An exposed leucine, flanked by charged residues on a helix, marked this site on the small ribosomal subunit protein uS19 of Saccharomyces cerevisiae. The binder was a nanobody (VHH). Every structure and binding effect described here was computed, and none was measured.

Target sequence: SQAVNAKKRVFKTHSYRGVDLEKLLEMSTEDFVKLAPARVRRRFARGMTSKPAGFMKKLRAAKLAAPENEKPAPVRTHMRNMIIVPEMIGSVVGIYNGKAFNQVEIRPEMLGHYLGEFSITYTPVRHGRAGATTSRFIPLK

Starting nanobody: QLQLVESGGGLVQAGGSMRLSCAASRNFRRYMIGWHRQAPGKQRELVAKINYDDQDYADSVKGRFTISRDNTKNTVYLQMNSLKVEDTAVYYCAAIDPGLNIFYWGQGTQVTVSS

Structure prediction before any mutation:
Amino acid sequence: SQAVNAKKRVFKTHSYRGVDLEKLLEMSTEDFVKLAPARVRRRFARGMTSKPAGFMKKLRAAKLAAPENEKPAPVRTHMRNMIIVPEMIGSVVGIYNGKAFNQVEIRPEMLGHYLGEFSITYTPVRHGRAGATTSRFIPLK
Amino acid sequence: QLQLVESGGGLVQAGGSMRLSCAASRNFRRYMIGWHRQAPGKQRELVAKINYDDQDYADSVKGRFTISRDNTKNTVYLQMNSLKVEDTAVYYCAAIDPGLNIFYWGQGTQVTVSS
């Protein structure tokens, strides 16, 4: 039988502090934190309590439950200041913005950023501005 | 990039046991790992999968098969007990990168269960 290993050309120049995308995807959270800047390392040492662990367990469960080739069910969170780590890649997260949960698929390019960077703080719906962007109910242009 | 090699297949009598191994060429801790099988003339089907410490199984093998892994050896195992003739198939190991929606497949190992 034929080996079905996907050898993919790297189409993107994504890296994080000198480590390319493919290696980043293989890293544990602990290894990623060691690679990260001091502010990220201090945050993991200082602020990582049971809430992040519970959230990560829900993400793992959602991935396991998903049918093949389908995205995991979204997991909602208020933790806008959670740093995106490799374990989160491929998860779908609903990120609270003060009024609603914005659904975001976590992609490798987001590593090292805060979750909240991908859910813009609530902006009131503008009346009378039809068709100027994607939707009149989502003012994020 | 990630390469997977299955081993441990062969001939076994119905009611017997067998353990399949899937060795990865590098650290695979973050991948979801699955065992699939394809019987002659049938479509490939998922048998078992493991993501970190959580496991899931096809109904046809629950209670008989156990998936596990050893991160120090970069190896995933499928322990198959109480084997039946209908378990005869080529068994494939797969590693799934959900962030890139990429599957890495091994070449397969034949399991034949004789009555």

Numbering is sequential along each chain and follows no antibody scheme. In the starting model, binder Met32, Lys49, Asp54 and Asp56 surrounded that leucine, target Leu64. CDR1 also reached target Leu25 and Glu26, while CDR2 met Arg60 and Glu87.

## Design 1

Y31N + K49F ranked worse than the starting nanobody, which remained the current lead. Binder Tyr31 had only grazed target Glu26, but Lys49 had rested on target Leu64 and hydrogen-bonded to the backbone of Leu64 and Ala66. A phenylalanine side chain cannot make those bonds, although without a reliable pose the cause remained uncertain.

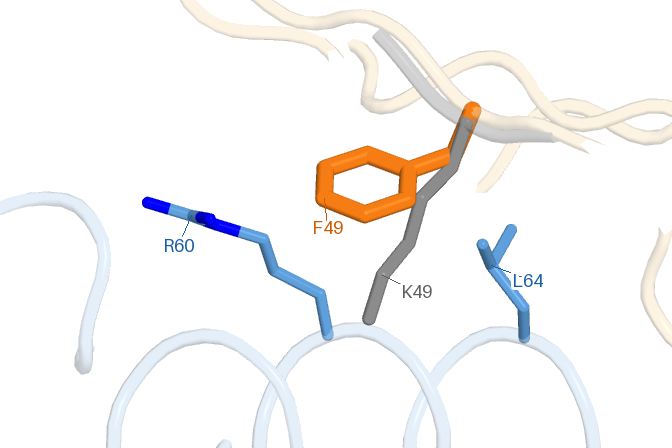
K49F near target Arg60 and Leu64, with the old binder laid onto the new pose, the old side chain gray, the new one orange and target residues blue. Each close-up shows one of several predicted models, with close polar atoms joined by dashes; the text counts only contacts that most of the models share.

## Design 2

R30Y + D54L + I96R was predicted to bind far better and became the current lead. Binder Arg30 had contacted target Leu25 and Glu26. Tyr30 lay against target Leu25, Met27, Pro86 and Glu87 and hydrogen-bonded to the backbone of Met27 and Thr29. Binder position 54 moved from target Leu64 to Arg60 and Ala61, and Arg96 bonded to the target Glu70 backbone, where isoleucine had made no lasting contact.

The pose shifted, bringing binder Asn27 onto target Glu26 and binder Arg29 onto Glu26 and Met27, while binder Arg26 lost its salt bridge to Glu26. Broader packing and new backbone bonds plausibly explained the gain, but no swap could be credited alone.

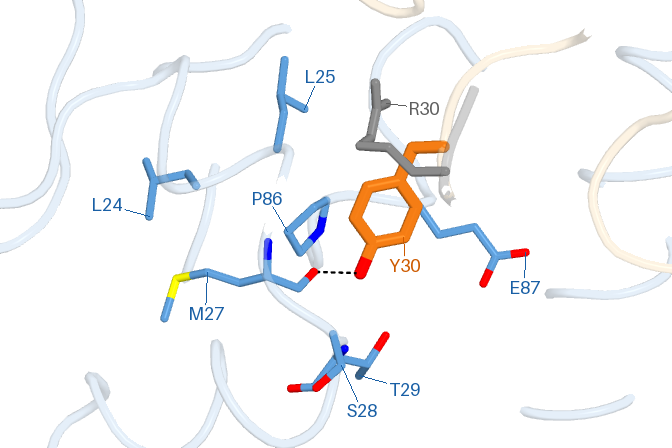
R30Y among target Leu25, Met27, Thr29, Pro86 and Glu87.

## Design 3

Y30H + L100Y was predicted to be neutral and was not kept. Binder His30 preserved most of the tyrosine's packing and its bond to the target Met27 backbone, suggesting that another polar ring could serve here. Binder Tyr100 only brushed target Leu21 and Pro108, adding little to a position that had lacked a steady partner.

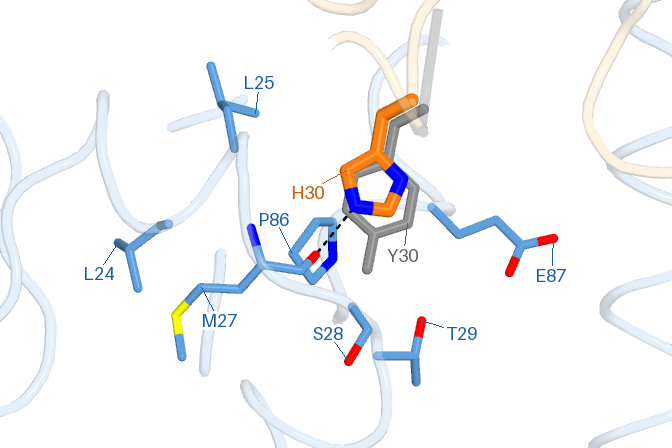
Y30H beside target Leu25, Met27, Pro86 and Glu87.

## Design 4

With Y30E + D56Y, the modelled interface deteriorated sharply, and the current lead stood. No dependable pose emerged. Glutamate removed the binder's ring and may have put a negative charge near target Glu87, but the loss could also have come from replacing binder Asp56, which had leaned on target Leu64.

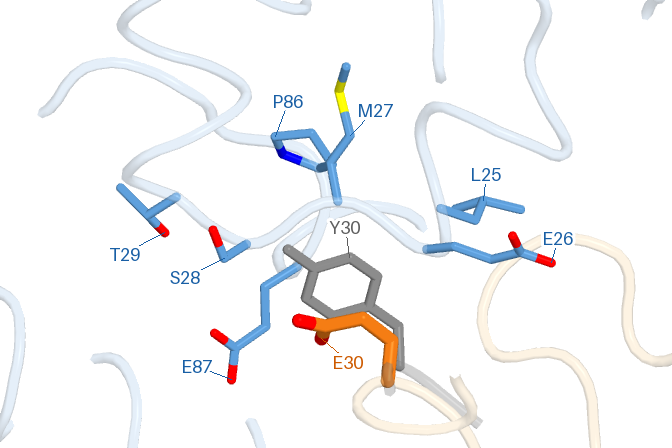
Y30E with target Leu25, Glu26, Met27, Pro86 and Glu87.

## Design 5

N27Y + Y52D ranked far worse and was discarded. Binder Asn27 had touched target Glu26, and binder Tyr52 had lain across target Arg60 and Glu87. A short, charged aspartate would probably cover that pair poorly, though the complex could not be placed reliably enough to test this reading.

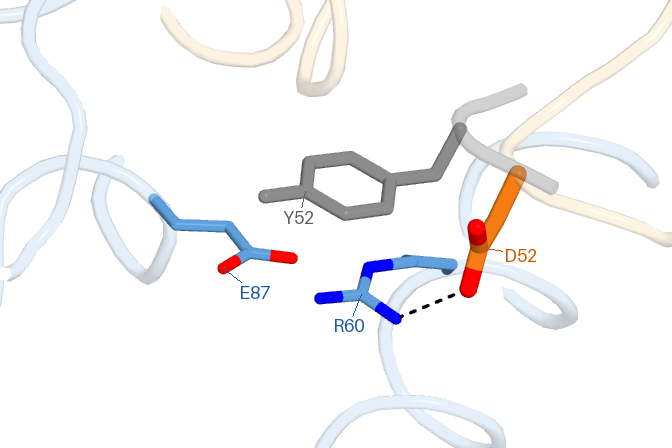
Y52D near target Arg60 and Glu87.

## Design 6

D53Y + F103K was predicted to be strongly deleterious, and neither swap was retained. It removed both the binder aspartate that formed a salt bridge with target Arg60 and the phenylalanine that rested on target Glu68. Either loss might have mattered, and the new pose was too uncertain to distinguish them.

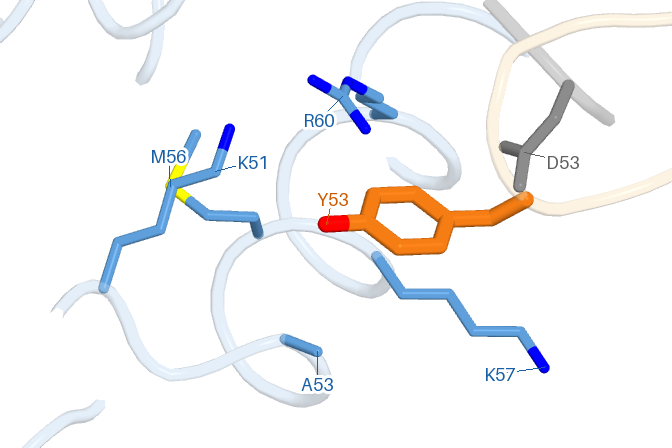
D53Y with target Met56, Lys57 and Arg60.

## Design 7

The single swap Y52M ranked slightly better and joined the current lead. Binder Met52 contacted target Arg60 and Glu87, just as tyrosine had. A flexible chain may have fitted their aliphatic portions more comfortably, but the unchanged partners did not explain the small gain.

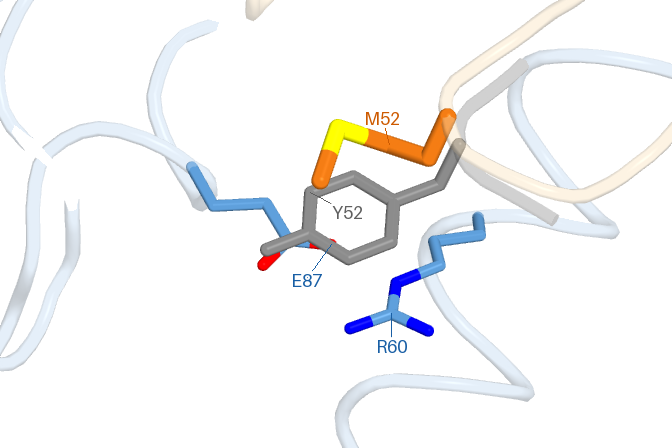
Y52M beside target Arg60 and Glu87.

## Design 8

R29I + Y30L was predicted to bind worse and was dropped. Binder Arg29 had bonded to the target Glu26 backbone and pressed against Met27 and Ser28, all of which isoleucine merely skimmed. Binder Leu30 still met target Leu25, Pro86 and Glu87 but lost both packing and hydrogen bonding with Met27. A salt bridge from binder Arg26 to target Glu22 also disappeared. New contacts elsewhere apparently failed to offset the looser hold of CDR1.

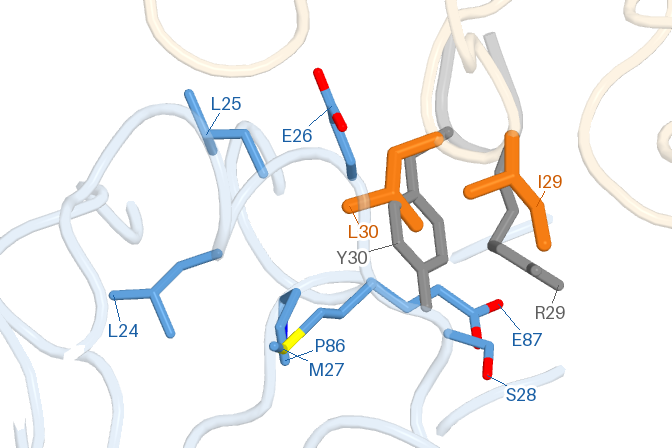
R29I + Y30L among target Leu25, Glu26, Met27, Ser28, Pro86 and Glu87.

## Design 9

Under R29L + D53E + F103N the modelled interface deteriorated, leaving the current lead in place. Binder Leu29 lost the bond to the target Glu26 backbone, and binder Asn103 exchanged packing against target Glu68 for a glancing touch on Asn69. Binder Glu53 kept the salt bridge to target Arg60, making it the least likely culprit.

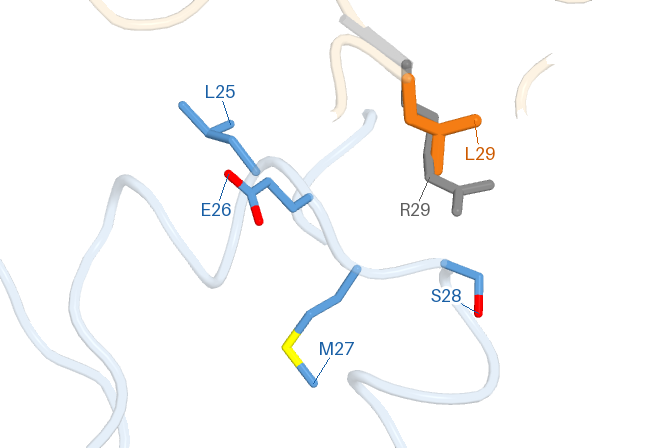
R29L near target Leu25, Glu26, Met27 and Ser28.

## Design 10

N51Y left the ranking about the same and was not adopted. Binder Asn51 had bonded to the target Arg60 backbone and touched Leu64. Tyrosine instead lay against target Arg60 and Lys63, hydrogen-bonding to Lys63 and the Glu87 backbone, while binder Asp53 gained a salt bridge to target Lys57. The added contacts brought no predicted advantage, perhaps because they only compensated for those given up.

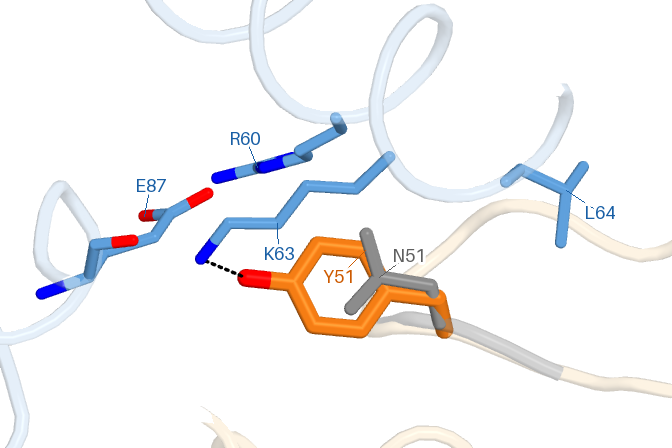
N51Y with target Arg60, Lys63, Leu64 and Glu87.

## Design 11

P98F + F103N was predicted to be beneficial, and both swaps entered the current lead. Binder Pro98 had touched target Leu25, whereas Phe98 settled against Lys63, Ala66, Pro72 and Gly90, whose nonpolar surfaces could suit a ring. Binder Asn103 gave up target Glu68 and hydrogen-bonded to Asn69. F103N had also appeared in design 9, but without this bond, so the credit could not be divided.

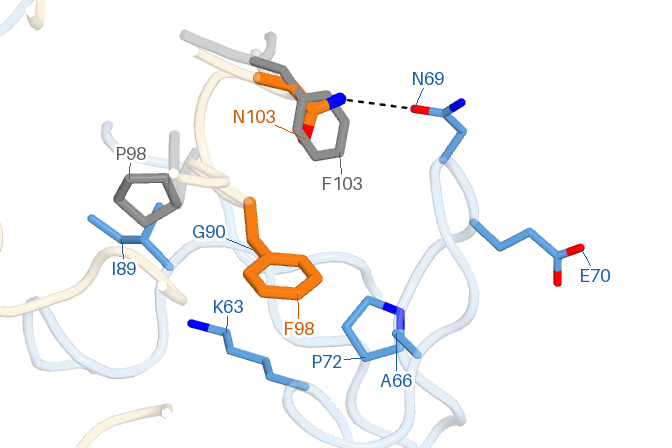
P98F + F103N among target Lys63, Ala66, Asn69, Pro72 and Gly90.

## Design 12

D53E + G99A was predicted to bind about as well as the current lead, which was retained. Binder Glu53 again preserved the salt bridge to target Arg60. The methyl group of binder Ala99 met target Leu25 and Ile89, where glycine had made little contact, but binder Phe98 lost target Ala66, possibly cancelling any benefit.

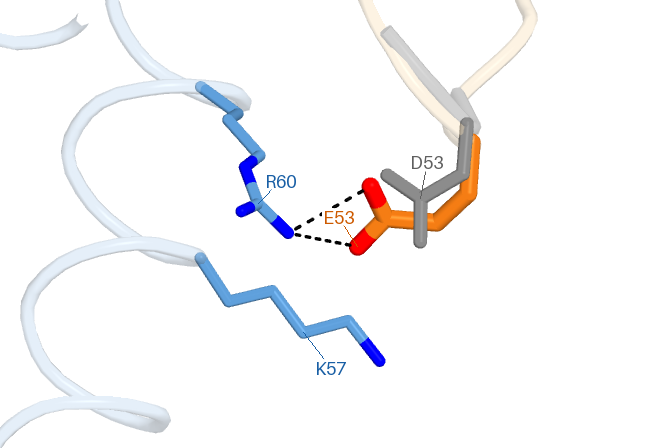
D53E beside target Lys57 and Arg60.

## Design 13

R29L + Y30R ranked worse and was set aside. Binder Leu29 kept only its contact with target Ser28. The restored Arg30 bonded to the target Leu25 backbone and touched Ile89, but lacked the tyrosine's broad packing and its bond to Met27. Farther away, binder Asn103 lost its hydrogen bond to target Asn69.

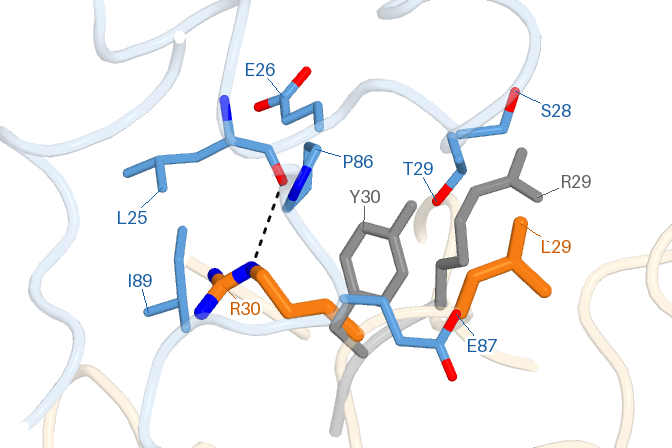
R29L + Y30R with target Leu25, Glu26, Ser28, Pro86, Glu87 and Ile89.

## Design 14

R29L + N51Y + D53E was predicted to be neutral and was not carried forward. Binder Leu29 again lost the target Glu26 backbone bond, while Tyr51 bonded to target Lys63 and Glu53 maintained the bridge to target Arg60. Tolerance of R29L here pointed to Y30R as the larger cost in design 13, although the accompanying swaps may have masked a penalty.

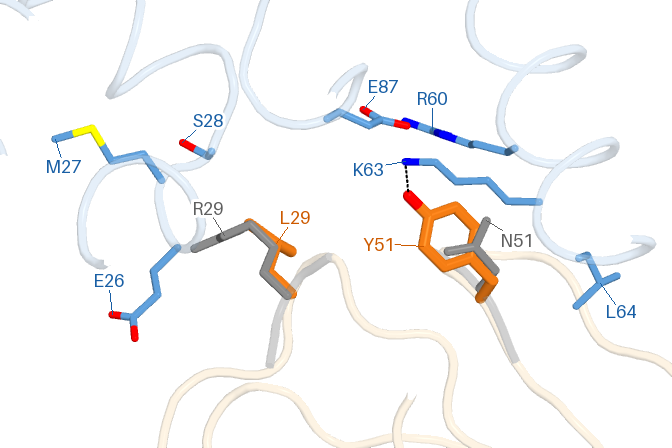
R29L + N51Y with target Glu26, Ser28, Arg60, Lys63 and Leu64.

## The resulting nanobody

Design 11 was the best overall, carrying R30Y + Y52M + D54L + I96R + P98F + F103N. It was predicted to bind far better than the start, with a confidently modelled interface.

Final sequence: QLQLVESGGGLVQAGGSMRLSCAASRNFRYYMIGWHRQAPGKQRELVAKINMDLQDYADSVKGRFTISRDNTKNTVYLQMNSLKVEDTAVYYCAARDFGLNINYWGQGTQVTVSS

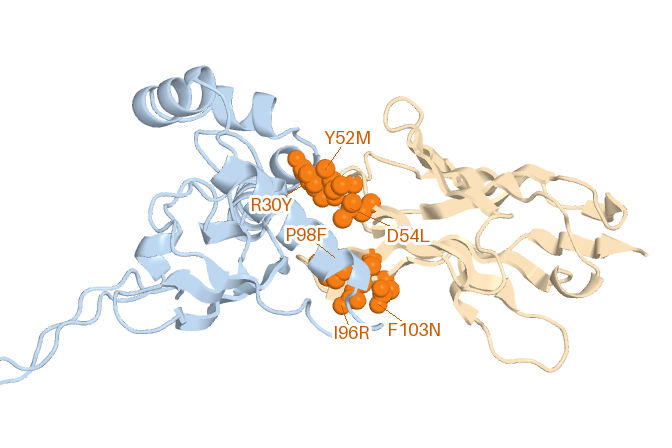
The final complex, with the target pale blue, the binder pale orange and side chains that differ from the start as orange spheres.

## What the predictions favored

In CDR1, the predictions favored a polar ring at binder position 30, tyrosine or possibly histidine, covering target Leu25, Pro86 and Glu87 while bonding to the Met27 backbone. Binder Arg29 added a bond to the target Glu26 backbone, though it was replaceable in one combination.

In CDR2, they favored surrounding target Arg60 with Met52, Leu54 and either acidic residue at 53. Binder Lys49, Asn51 and Asp56 joined Met32 around target Leu64, and position 51 also accepted tyrosine. In CDR3, the preferred set was Arg96 for the backbone of target Pro67 and Glu70, Phe98 for the patch around target Pro72, and Asn103 for target Asn69.

The predictions argued against glutamate, leucine or arginine at binder position 30, phenylalanine at 49, aspartate at 52 and loss of the acid at 53. Each of those warnings came from combined swaps and therefore remained provisional.